# An Antibody Fv Against a Phosphoglycerate Mutase: Reading the Interface

Target, phosphoglycerate mutase from Micromonosporaceae: MRHGATAFTAQRRYSGRGDVPLSDTGLAQARATAARVKALAPTVAAIVTSPLVRCMRTAEVIAGTLGGEVPVEVEPDLVECDFGEWEGRTFSEVRAQWPDEMDAWLGSTEEAPPGGESFRAVATRVRRVVATLHKGYPESTLVVVSHVSPLKILLRDALAAGDAFLHRLYLDPAGLSIVDMWADGGVAVRMVNETAHLA

Starting antibody Fv, heavy and light variable domains: VH: QVQLVESGGGSVQPGRSLRLSCEASGFTFSDVIMHWVRQPPGKGLEWVSSISKDASFIAYADSVKGRFTISRDNARNSLYLQMNSLRLEDTAFYYCAKNDPEIRLSIFVMDYWGQGTLVTVSS VL: QSVLTQPPSASGTPGQRVTISCSGSSSIFYGNHVYWYQQLPGTAPKLLIYRNNKRLSGVPDRFSGSRSGTSASLAISGLRSEDEADYYCAAQVLSGGIQFVFGTGTKVTVL

Modelled complex:
């Protein structure tokens, strides 16, 4: 799932490695999604979260709703893309100041924001996480709390989609997706960006 | 065999700087999270800082934020701690430590520690 | 700030069971793992227990960890002279960002 809303969500600003906290709205969203997770998954082996505070707080709310006995595991490879010089700026501000760099970035996962991280680099670390979770939690249900870029890459790979997927999907704050993975390598995506619980 | 060797400790006056190094061997350095933990002489352990495999995530204890900088050079198998604006309370043995590569999804599974280097801050 | 409180000392004779407590606020233990570290005199610490009750490879099975609510404990059964050391619990906490906190430490003496 994606973490709840922050102040940057409302302002439509790139939020990367800056450790921006949840807003009050984001905390309410986290509670609503935690209730939905409890209804969908009676047994959760672990909550696996990015170490950034907006994800940690979301994971903490989920753990509390699930009864507090479900461990919260922290995975640094789940941090958001490093947006470098684009951190805290809007799409329009970035388009105005870095038009060629933005066109390059939109056209290739190998291109990075100035001083930042490419989506190819994000994909490399996300694949390490998926391999780790698949091996370490056989026949288990996990809740993964992360950010837009890592989650889109996970979903792109699960759907065997092309790179254009990364710019065509929107993931709402506290939106919920479900991916099934089998020991034989089978993958199925059951749900993408459920938000009905956030109404 | 795993080795972690700290160096760069010494005596300095308050307000000065020191840079600690930790040289790693016997494991794939780029595959593990690294840590600094300190222990004032005769006292308990205090976590100082942690750095992820590719430095994509870094954390500091509140007592050192803004004064200390952790870094790593994966090509040289080296971990560093730049300590600025040193205070009397920074006097301690400084250990580097690594995570267990077999225990994933935990930042603080510090399975092997160096022998430490002493930093003394005194007037 | 966040504190994990341990008794300053514990003692036993060889073969006895010694239990070390570790207590903190509910915010410290909420969804968090407890770790246990051993420090033999004049040496660097070593990890014994992670994820509340899991022994690191090579740790004898006479060491066991448990957690209940805001309290955790390390038990040493069949106490041996080589177990004389300082023992620290530890946990990660969220305080504006991620933090790691060691307990106050317990010196175990073998009589």
């Amino acid at each position: 799932m994606r973490h709840g809303a922050t102040a940057f969500t409302a302002q439509r600003r790139y939020s990367g490695r800056g450790d921006v906290p949840l807003s009050d709205t984001g905390l309410a969203q986290a509670r609503a999604t935690a209730a939905r997770v409890k209804a969908l998954a009676p047994t959760v082996a672990a909550i696996v979260t990015s170490p950034l505070v907006r994800c940690m707080r979301t994971a903490e709310v989920i753990a509390g709703t699930l009864g507090g006995e479900v461990p919260v595991e922290v995975e640094p490879d789940l941090v958001e893309c490093d947006f470098g010089e684009w951190e805290g700026r809007t799409f329009s501000e970035v388009r105005a100041q870095w038009p060629d760099e933005m066109d390059a970035w939109l056209g290739s996962t190998e291109e990075a924001p100035p001083g930042g991280e490419s989506f190819r680099a994000v994909a490399t670390r996300v694949r390490r996480v998926v391999a780790t979770l698949h091996k370490g939690y056989p026949e288990s249900t996990l809740v993964v709390v992360s950010h837009v870029s890592p989650l889109k890459i996970l979903l792109r790979d699960a759907l065997a989609a092309g790179d254009a997927f990364l710019h065509r999907l929107y993931l709402d704050p506290a939106g919920l997706s479900i991916v099934d993975m089998w020991a034989d390598g089978g993958v199925a995506v059951r749900m993408v960006n459920e938000t009905a619980h956030l109404a | 065999q795993v080795q972690l060797v700290e160096s760069g400790g010494g005596s300095v006056q308050p307000g000065r700087s020191l840079r600690l190094s930790c040289e790693a061997s016997g494991f794939t350095f780029s595959d593990v999270i690294m840590h600094w933990v300190r222990q004032p002489p005769g006292k308990g352990l205090e976590w100082v800082s942690s750095i992820s495999k590719d430095a994509s995530f870094i954390a500091y204890a509140d007592s050192v934020k803004g004064r200390f900088t952790i870094s790593r050079d994966n090509a040289r198998n080296s971990l560093y701690l730049q300590m600025n604006s040193l205070r009397l309370e920074d006097t301690a043995f400084y250990y580097c430590a690594k995570n267990d590569p077999e225990i994933r999804l935990s930042i603080f599974v510090m399975d092997y520690w160096g022998q430490g280097t002493l930093v003394t801050v005194s007037s | 700030q966040s504190v994990l409180t341990q008794p300053p000392s514990a003692s036993g004779t060889p073969g006895q069971r010694v239990t070390i407590s570790c207590s903190g606020s509910s915010s410290i233990f909420y969804g968090n793992h407890v770790y246990w570290y051993q420090q033999l005199p004049g040496t660097a610490p070593k990890l014994l227990i992670y994820r509340n009750n899991k022994r690191l490879s090579g740790v004898p099975d006479r060491f066991s960890g448990s957690r209940s609510g805001t309290s955790a404990s390390l038990a040493i059964s069949g106490l041996r002279s080589e177990d004389e050391a300082d023992y620290y619990c530890a946990a990660q906490v969220l305080s504006g960002g991620i933090q790691f906190v060691f307990g106050t430490g317990t010196k175990v003496t073998v009589l």

Residues are numbered sequentially along each chain as shown, not by an antibody scheme. Every structure and every effect on binding described here was computed by a prediction model; none was measured in a laboratory.

## The site and the starting contacts

The target's site mixed greasy residues (P51, L52, M56, V72, V74, P76, L133, Y137) with acidic ones (E73, E75, D77) and basic ones (R17, R125, R128, K135). In the starting model, heavy-chain L105 lay against E73, E75, T132, L133 and Y137, and its backbone hydrogen-bonded with that of V74. Heavy-chain F57 covered P51 and L52. Light-chain R51 formed a salt bridge with E73, which light-chain H33 also hydrogen-bonded. This design was the first reference. Each candidate was compared with the reference of its moment and replaced it only if predicted to be better.

## CDR-H2 and CDR-H3

The first candidate carried heavy-chain mutations S52W and I107T. S52 had made only slight contact with the target's P76, while I107 had rested against V74 and P76. The computed flag on S52W with I107T was for a possible affinity loss, and a large one; the reference stayed. The model found no reliable placement, so there were no new contacts to read. Threonine is more polar than isoleucine, which may have suited V74 and P76 less well.

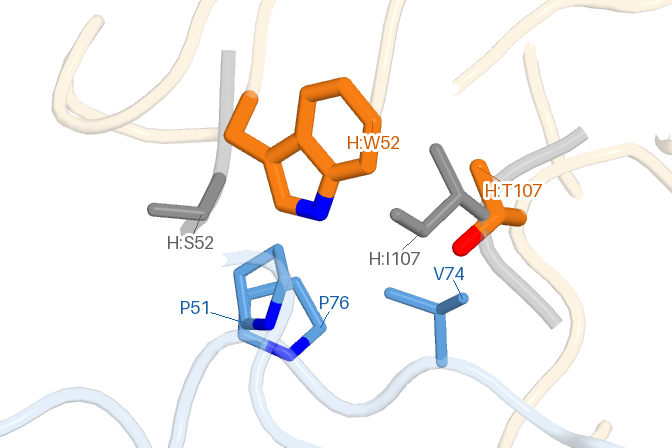
Close-up of heavy-chain S52W and I107T with target residues P51, V74 and P76; old side chains are gray, new ones orange and target residues blue. Dashes in these pictures mark polar contacts in a single prediction; the discussion ignores those that don't recur across predictions.

The next candidate combined heavy-chain S52Y and L105H, the second replacing the leucine that met E73, E75, T132, L133 and Y137. The predicted binding call was weakened relative to the reference, by a wide margin, and the reference stayed. Again no trustworthy pose emerged. Histidine is more polar than leucine, a plausible drawback beside L133 and Y137, but S52Y may have contributed.

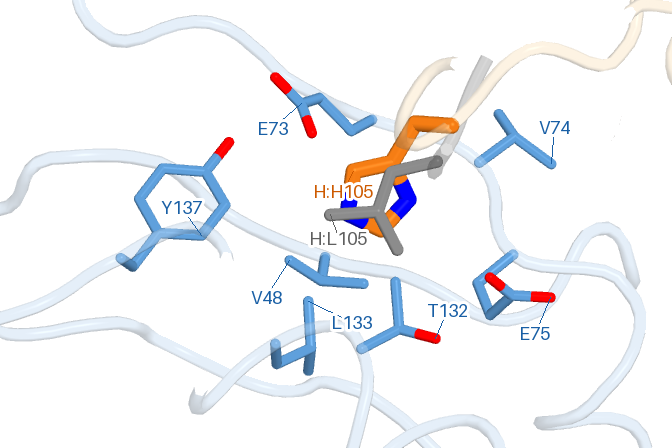
Close-up of heavy-chain L105H with target residues V48, E73, V74, E75, T132, L133 and Y137.

Heavy-chain S106E was then paired with light-chain L94Y. S106 had sat lightly near the target's E73 and V74; L94 had packed against M56 and R57. Versus the reference, the S106E and L94Y variant was predicted to be much the weaker binder, so it was dropped. Its placement was unreliable too. A glutamate near E73 would probably have brought like charges together.

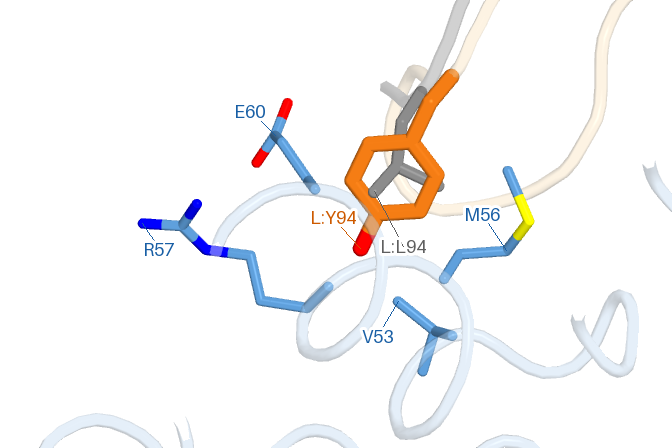
Close-up of light-chain L94Y with target residues V53, M56, R57 and E60.

Heavy-chain D54W and S56T came next. D54 had no steady target contact, and the backbone of S56 hydrogen-bonded to R17. Were the pair adopted, the target was predicted to be held far more weakly, and the reference stayed. Yet W54 lay against R128, and T56 kept the R17 bond while adding a hydrogen bond to D77 and contact with R125. L105 lost T132 and light-chain Y30 lost its packing on G64, but these contacts did not explain so large a drop.

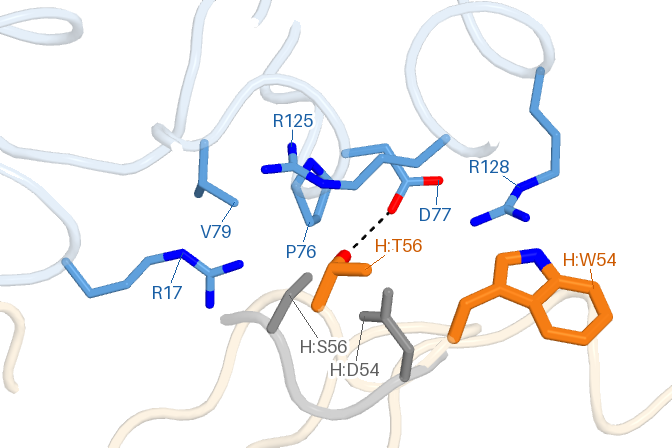
Close-up of heavy-chain D54W and S56T with target residues R17, P76, D77, V79, R125 and R128.

Another candidate joined heavy-chain K53T to L105G. K53 had placed its positive charge near the target's R128, and L105 had its broad set of contacts. With both mutations, the complex was predicted to form less readily, and the reference stayed. T53 touched nothing steadily, while G105 kept only its backbone bond with V74. Glycine has no side chain to replace leucine's packing, a likely part of the loss.

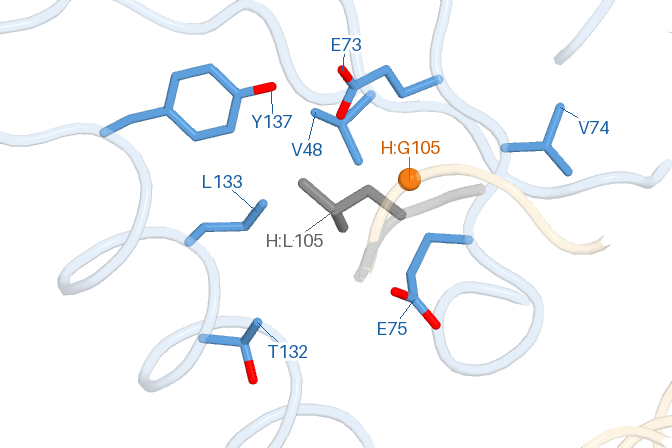
Close-up of heavy-chain L105G with target residues V48, E73, V74, E75, T132, L133 and Y137.

## The light-chain loops and their heavy-chain partners

Light-chain Y30E and H33N were tried together. The side chain of Y30 had hydrogen-bonded to the backbone of G64 and packed there; H33 had packed against P71 and E73 and hydrogen-bonded to E73. The prediction flagged a possible affinity loss, a plain one, and the reference was kept. E30 still rested on G64 but without the hydrogen bond, and N33 only grazed P71, V72 and E73. Asparagine is smaller than histidine, which may have left E73 less well covered.

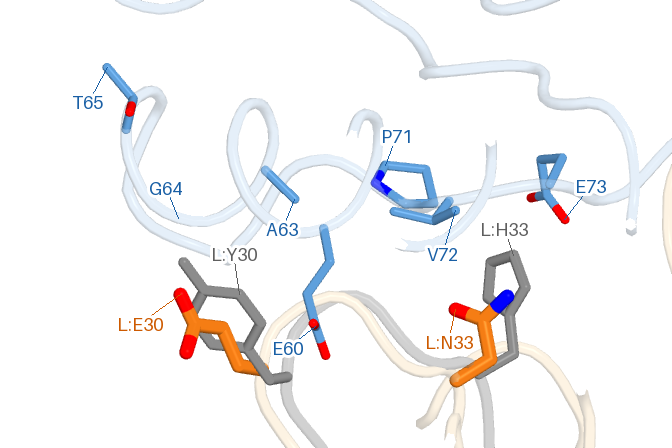
Close-up of light-chain Y30E and H33N with target residues E60, A63, G64, T65, P71, V72 and E73.

Heavy-chain R104D was next combined with light-chain Y30D. R104 had lain against T132, and Y30 had its contacts with G64. The model's binding call was weakened relative to the reference, which stayed in place. D30 merely brushed G68, and D104 came close to E73, where like charges probably repelled. L105 lost E73, E75 and L133, despite new salt bridges from heavy-chain D54 to R128 and E102 to K135.

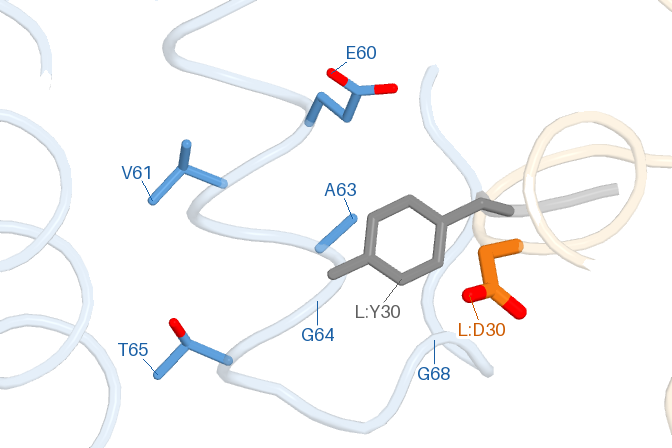
Close-up of light-chain Y30D with target residues E60, V61, A63, G64, T65 and G68.

Heavy-chain D54I and L105Y followed, changing a residue without steady contact and the well-packed leucine. Versus the reference, this variant was predicted to be by far the weaker binder, and it was set aside. The whole pose had changed: I54 lay against R128, while Y105 packed against M56 and E60 and hydrogen-bonded to E60. Tyrosine's larger, polar side chain may not have suited leucine's old place.

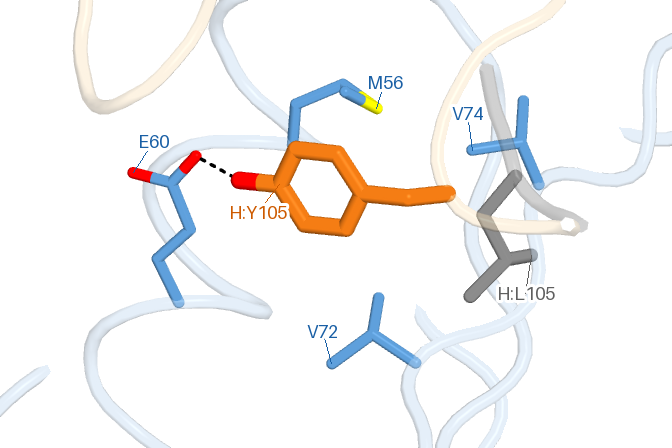
Close-up of heavy-chain L105Y, with the old binder laid onto the new pose, and target residues M56, E60, V72 and V74.

Heavy-chain S56W was coupled with light-chain R51Y. S56 had offered its backbone to R17, and R51 had its salt bridge with E73. If both were adopted, the target was predicted to be held much more weakly; the reference stayed. W56 did spread over R17, P51, P76 and V79, but Y51 hardly met E73, and L105 lost E73 and Y137. Tyrosine cannot replace arginine's positive charge beside E73, a probable cost.

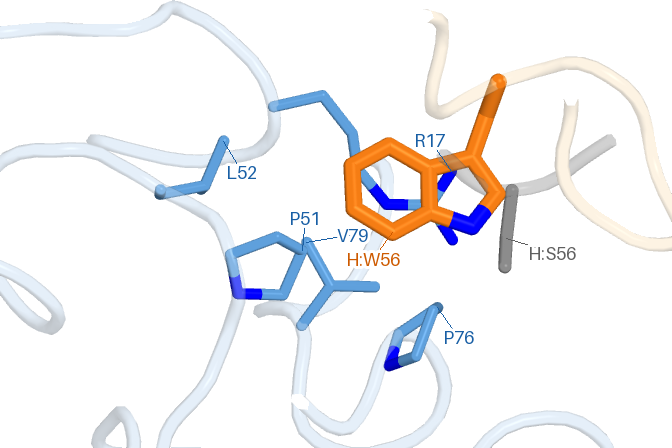
Close-up of heavy-chain S56W with target residues R17, P51, L52, P76 and V79.

Heavy-chain D54Y was then joined to light-chain Y30D, again removing the tyrosine at G64. With these mutations, the complex was predicted to form far less readily, and the reference was retained. No dependable pose was produced, so the contacts could not explain the result or divide it between the two mutations.

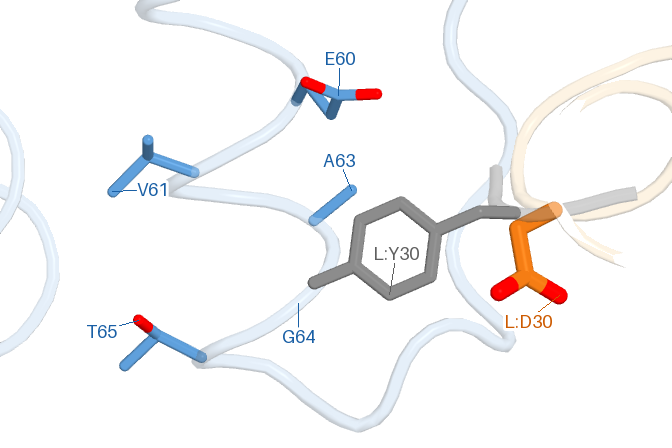
Close-up of light-chain Y30D with target residues E60, V61, A63, G64 and T65.

The following candidate had heavy-chain S106Q and light-chain G31R. S106 had made slight contact with E73 and V74, and G31 had shared a backbone hydrogen bond with V72. The computed flag was for a possible affinity gain, a plain one, so both mutations were carried forward in a new reference. Q106 hydrogen-bonded to E73, and the side chain of R31 hydrogen-bonded to the backbones of A63 and V70. Glutamine is polar but uncharged, which may have suited it to E73. Heavy-chain D54 also gained a salt bridge with R128.

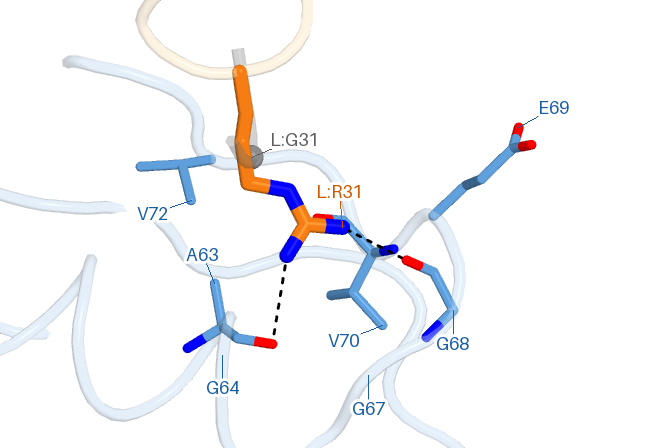
Close-up of light-chain G31R with target residues A63, G64, G67, G68, E69, V70 and V72.

On that reference, light-chain G97E and I98L were introduced. G97 had lightly touched D19 and V53; I98 had packed against P51 and M56. The predicted binding call was improved relative to the reference, and the pair was carried forward. L98 met M56 and V74, and L105 added V48. E97, however, sat near D19, a like charge, so the contacts did not clearly explain the gain.

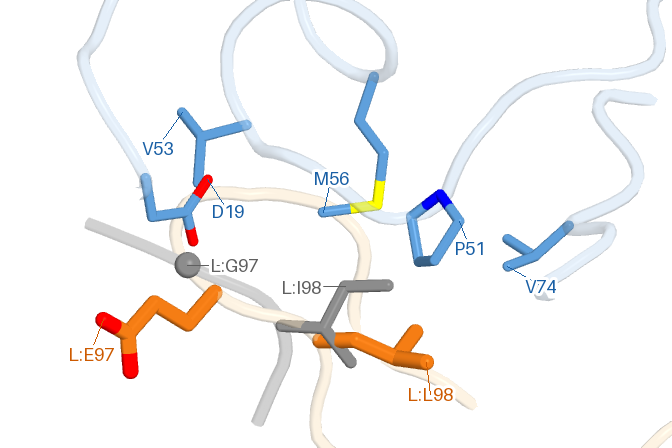
Close-up of light-chain G97E and I98L with target residues D19, P51, V53, M56 and V74.

## CDR-H2 and its charged neighbours

Heavy-chain S56E was combined with light-chain R51I, altering the R17 contact and the salt bridge with E73. Versus the reference, this variant was predicted to be the weaker binder, and the reference stayed. E56 kept the backbone bond to R17 and touched V79, but came near D77, also negative. I51 had no steady contact; an uncharged isoleucine could not pair with E73, a likely loss.

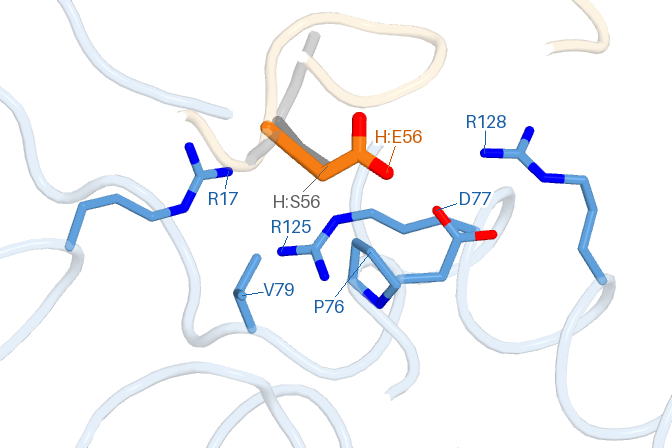
Close-up of heavy-chain S56E with target residues R17, P76, D77, V79, R125 and R128.

Heavy-chain F57W and R104N came together. F57 now covered P51, L52, P76 and V79; R104 lay against T132, K135 and G136, with its charge near that of K135. With both adopted, the target was predicted to be held about equally tightly, and the reference was left unchanged. W57 kept P51, P76 and V79, and N104 kept T132. One large aromatic had replaced another, which may be why little changed.

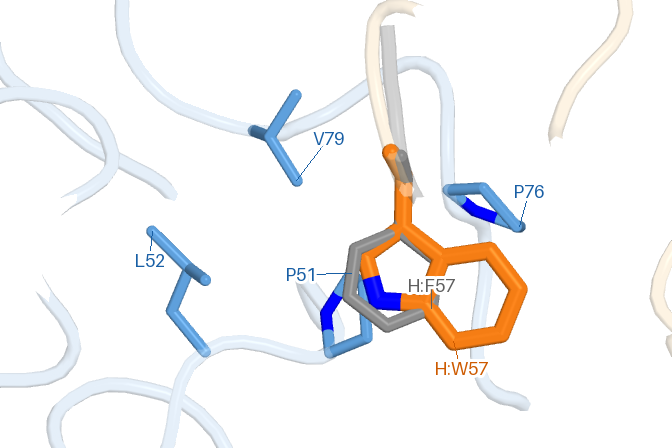
Close-up of heavy-chain F57W with target residues P51, L52, P76 and V79.

Heavy-chain I33L and S56L were the next pair. I33 had rested against P76, and S56 still bonded to R17 through its backbone. With both in place, the complex was predicted to form less readily, and the reference stayed. L33 only skimmed P76, and L56 packed against R17, D82 and R125, a charged setting that probably suits a greasy side chain poorly. D54 also lost its salt bridge with R128.

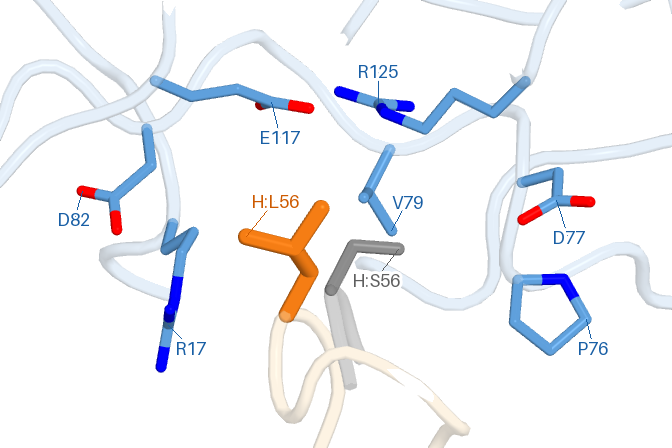
Close-up of heavy-chain S56L with target residues R17, P76, D77, V79, D82, E117 and R125.

Heavy-chain K53R was tried with R104P. K53 had brought its charge near R128, and R104 had the same problem beside K135. The prediction flagged a possible affinity gain, again a plain one, and both mutations entered the reference. R53 formed salt bridges with E75 and D77, though it still sat near R128. P104 packed against G136, and heavy-chain E102 gained a salt bridge with K135. The new pairings of opposite charge are a reasonable explanation.

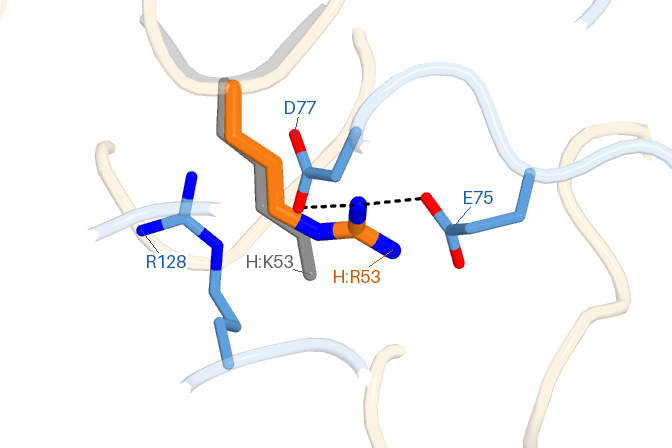
Close-up of heavy-chain K53R with target residues E75, D77 and R128.

Heavy-chain R53M and D54Q then altered that arrangement. R53 held E75 and D77, while D54 lay near the like charges of D77 and E117. The model's binding call was weakened relative to the reference, which was kept. M53 still packed against R128, but Q54 made no steady contact. Methionine has no charge to pair with E75 and D77, probably part of the cost.

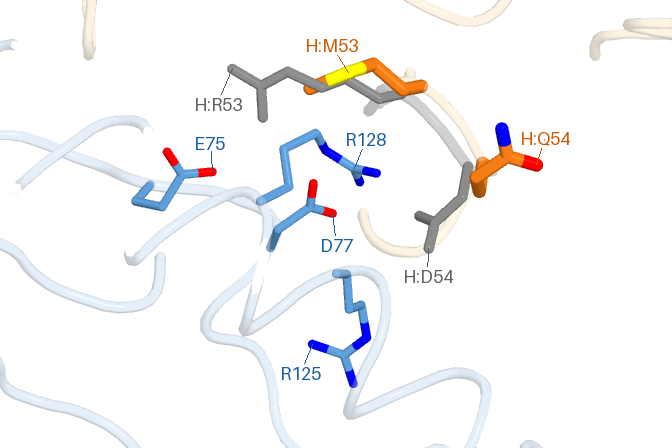
Close-up of heavy-chain R53M and D54Q with target residues E75, D77, R125 and R128.

## The overall best design

The best design was therefore the reference carrying heavy-chain K53R, R104P and S106Q with light-chain G31R, G97E and I98L. It was predicted to bind far more strongly than the start.

Best design, heavy and light variable domains: VH: QVQLVESGGGSVQPGRSLRLSCEASGFTFSDVIMHWVRQPPGKGLEWVSSISRDASFIAYADSVKGRFTISRDNARNSLYLQMNSLRLEDTAFYYCAKNDPEIPLQIFVMDYWGQGTLVTVSS VL: QSVLTQPPSASGTPGQRVTISCSGSSSIFYRNHVYWYQQLPGTAPKLLIYRNNKRLSGVPDRFSGSRSGTSASLAISGLRSEDEADYYCAAQVLSGELQFVFGTGTKVTVL

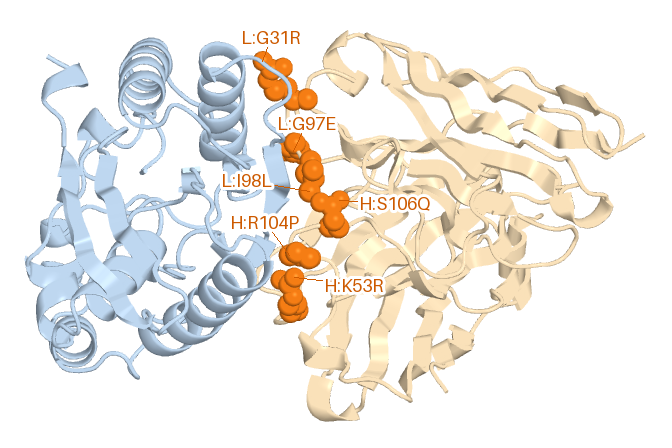
The whole final complex, with the target pale blue, the binder pale orange and the side chains that differ from the start shown as orange spheres.

## What this target wants from a binder

The predictions favored leucine at heavy-chain 105, against V48, E73, E75, L133 and Y137; histidine, glycine and tyrosine all came in weaker candidates. Heavy-chain F57 supplied an aromatic cover for P51, L52, P76 and V79, where tryptophan appeared tolerable.

Around E73, they favored positive or neutral polar partners: light-chain R51 and H33, and heavy-chain Q106. Acidic residues at heavy-chain 104 or 106 are best avoided there. Arginine at heavy-chain 53 suited E75 and D77, and light-chain R31 suited the backbone near A63.

Heavy-chain S52 and S56 were best left small, since every larger replacement came in a weaker candidate. Replacing heavy-chain D54 never helped either, though its contacts do not fully say why. Because mutations always arrived in pairs, each of these lessons remains a computed tendency, not a proven effect of one residue.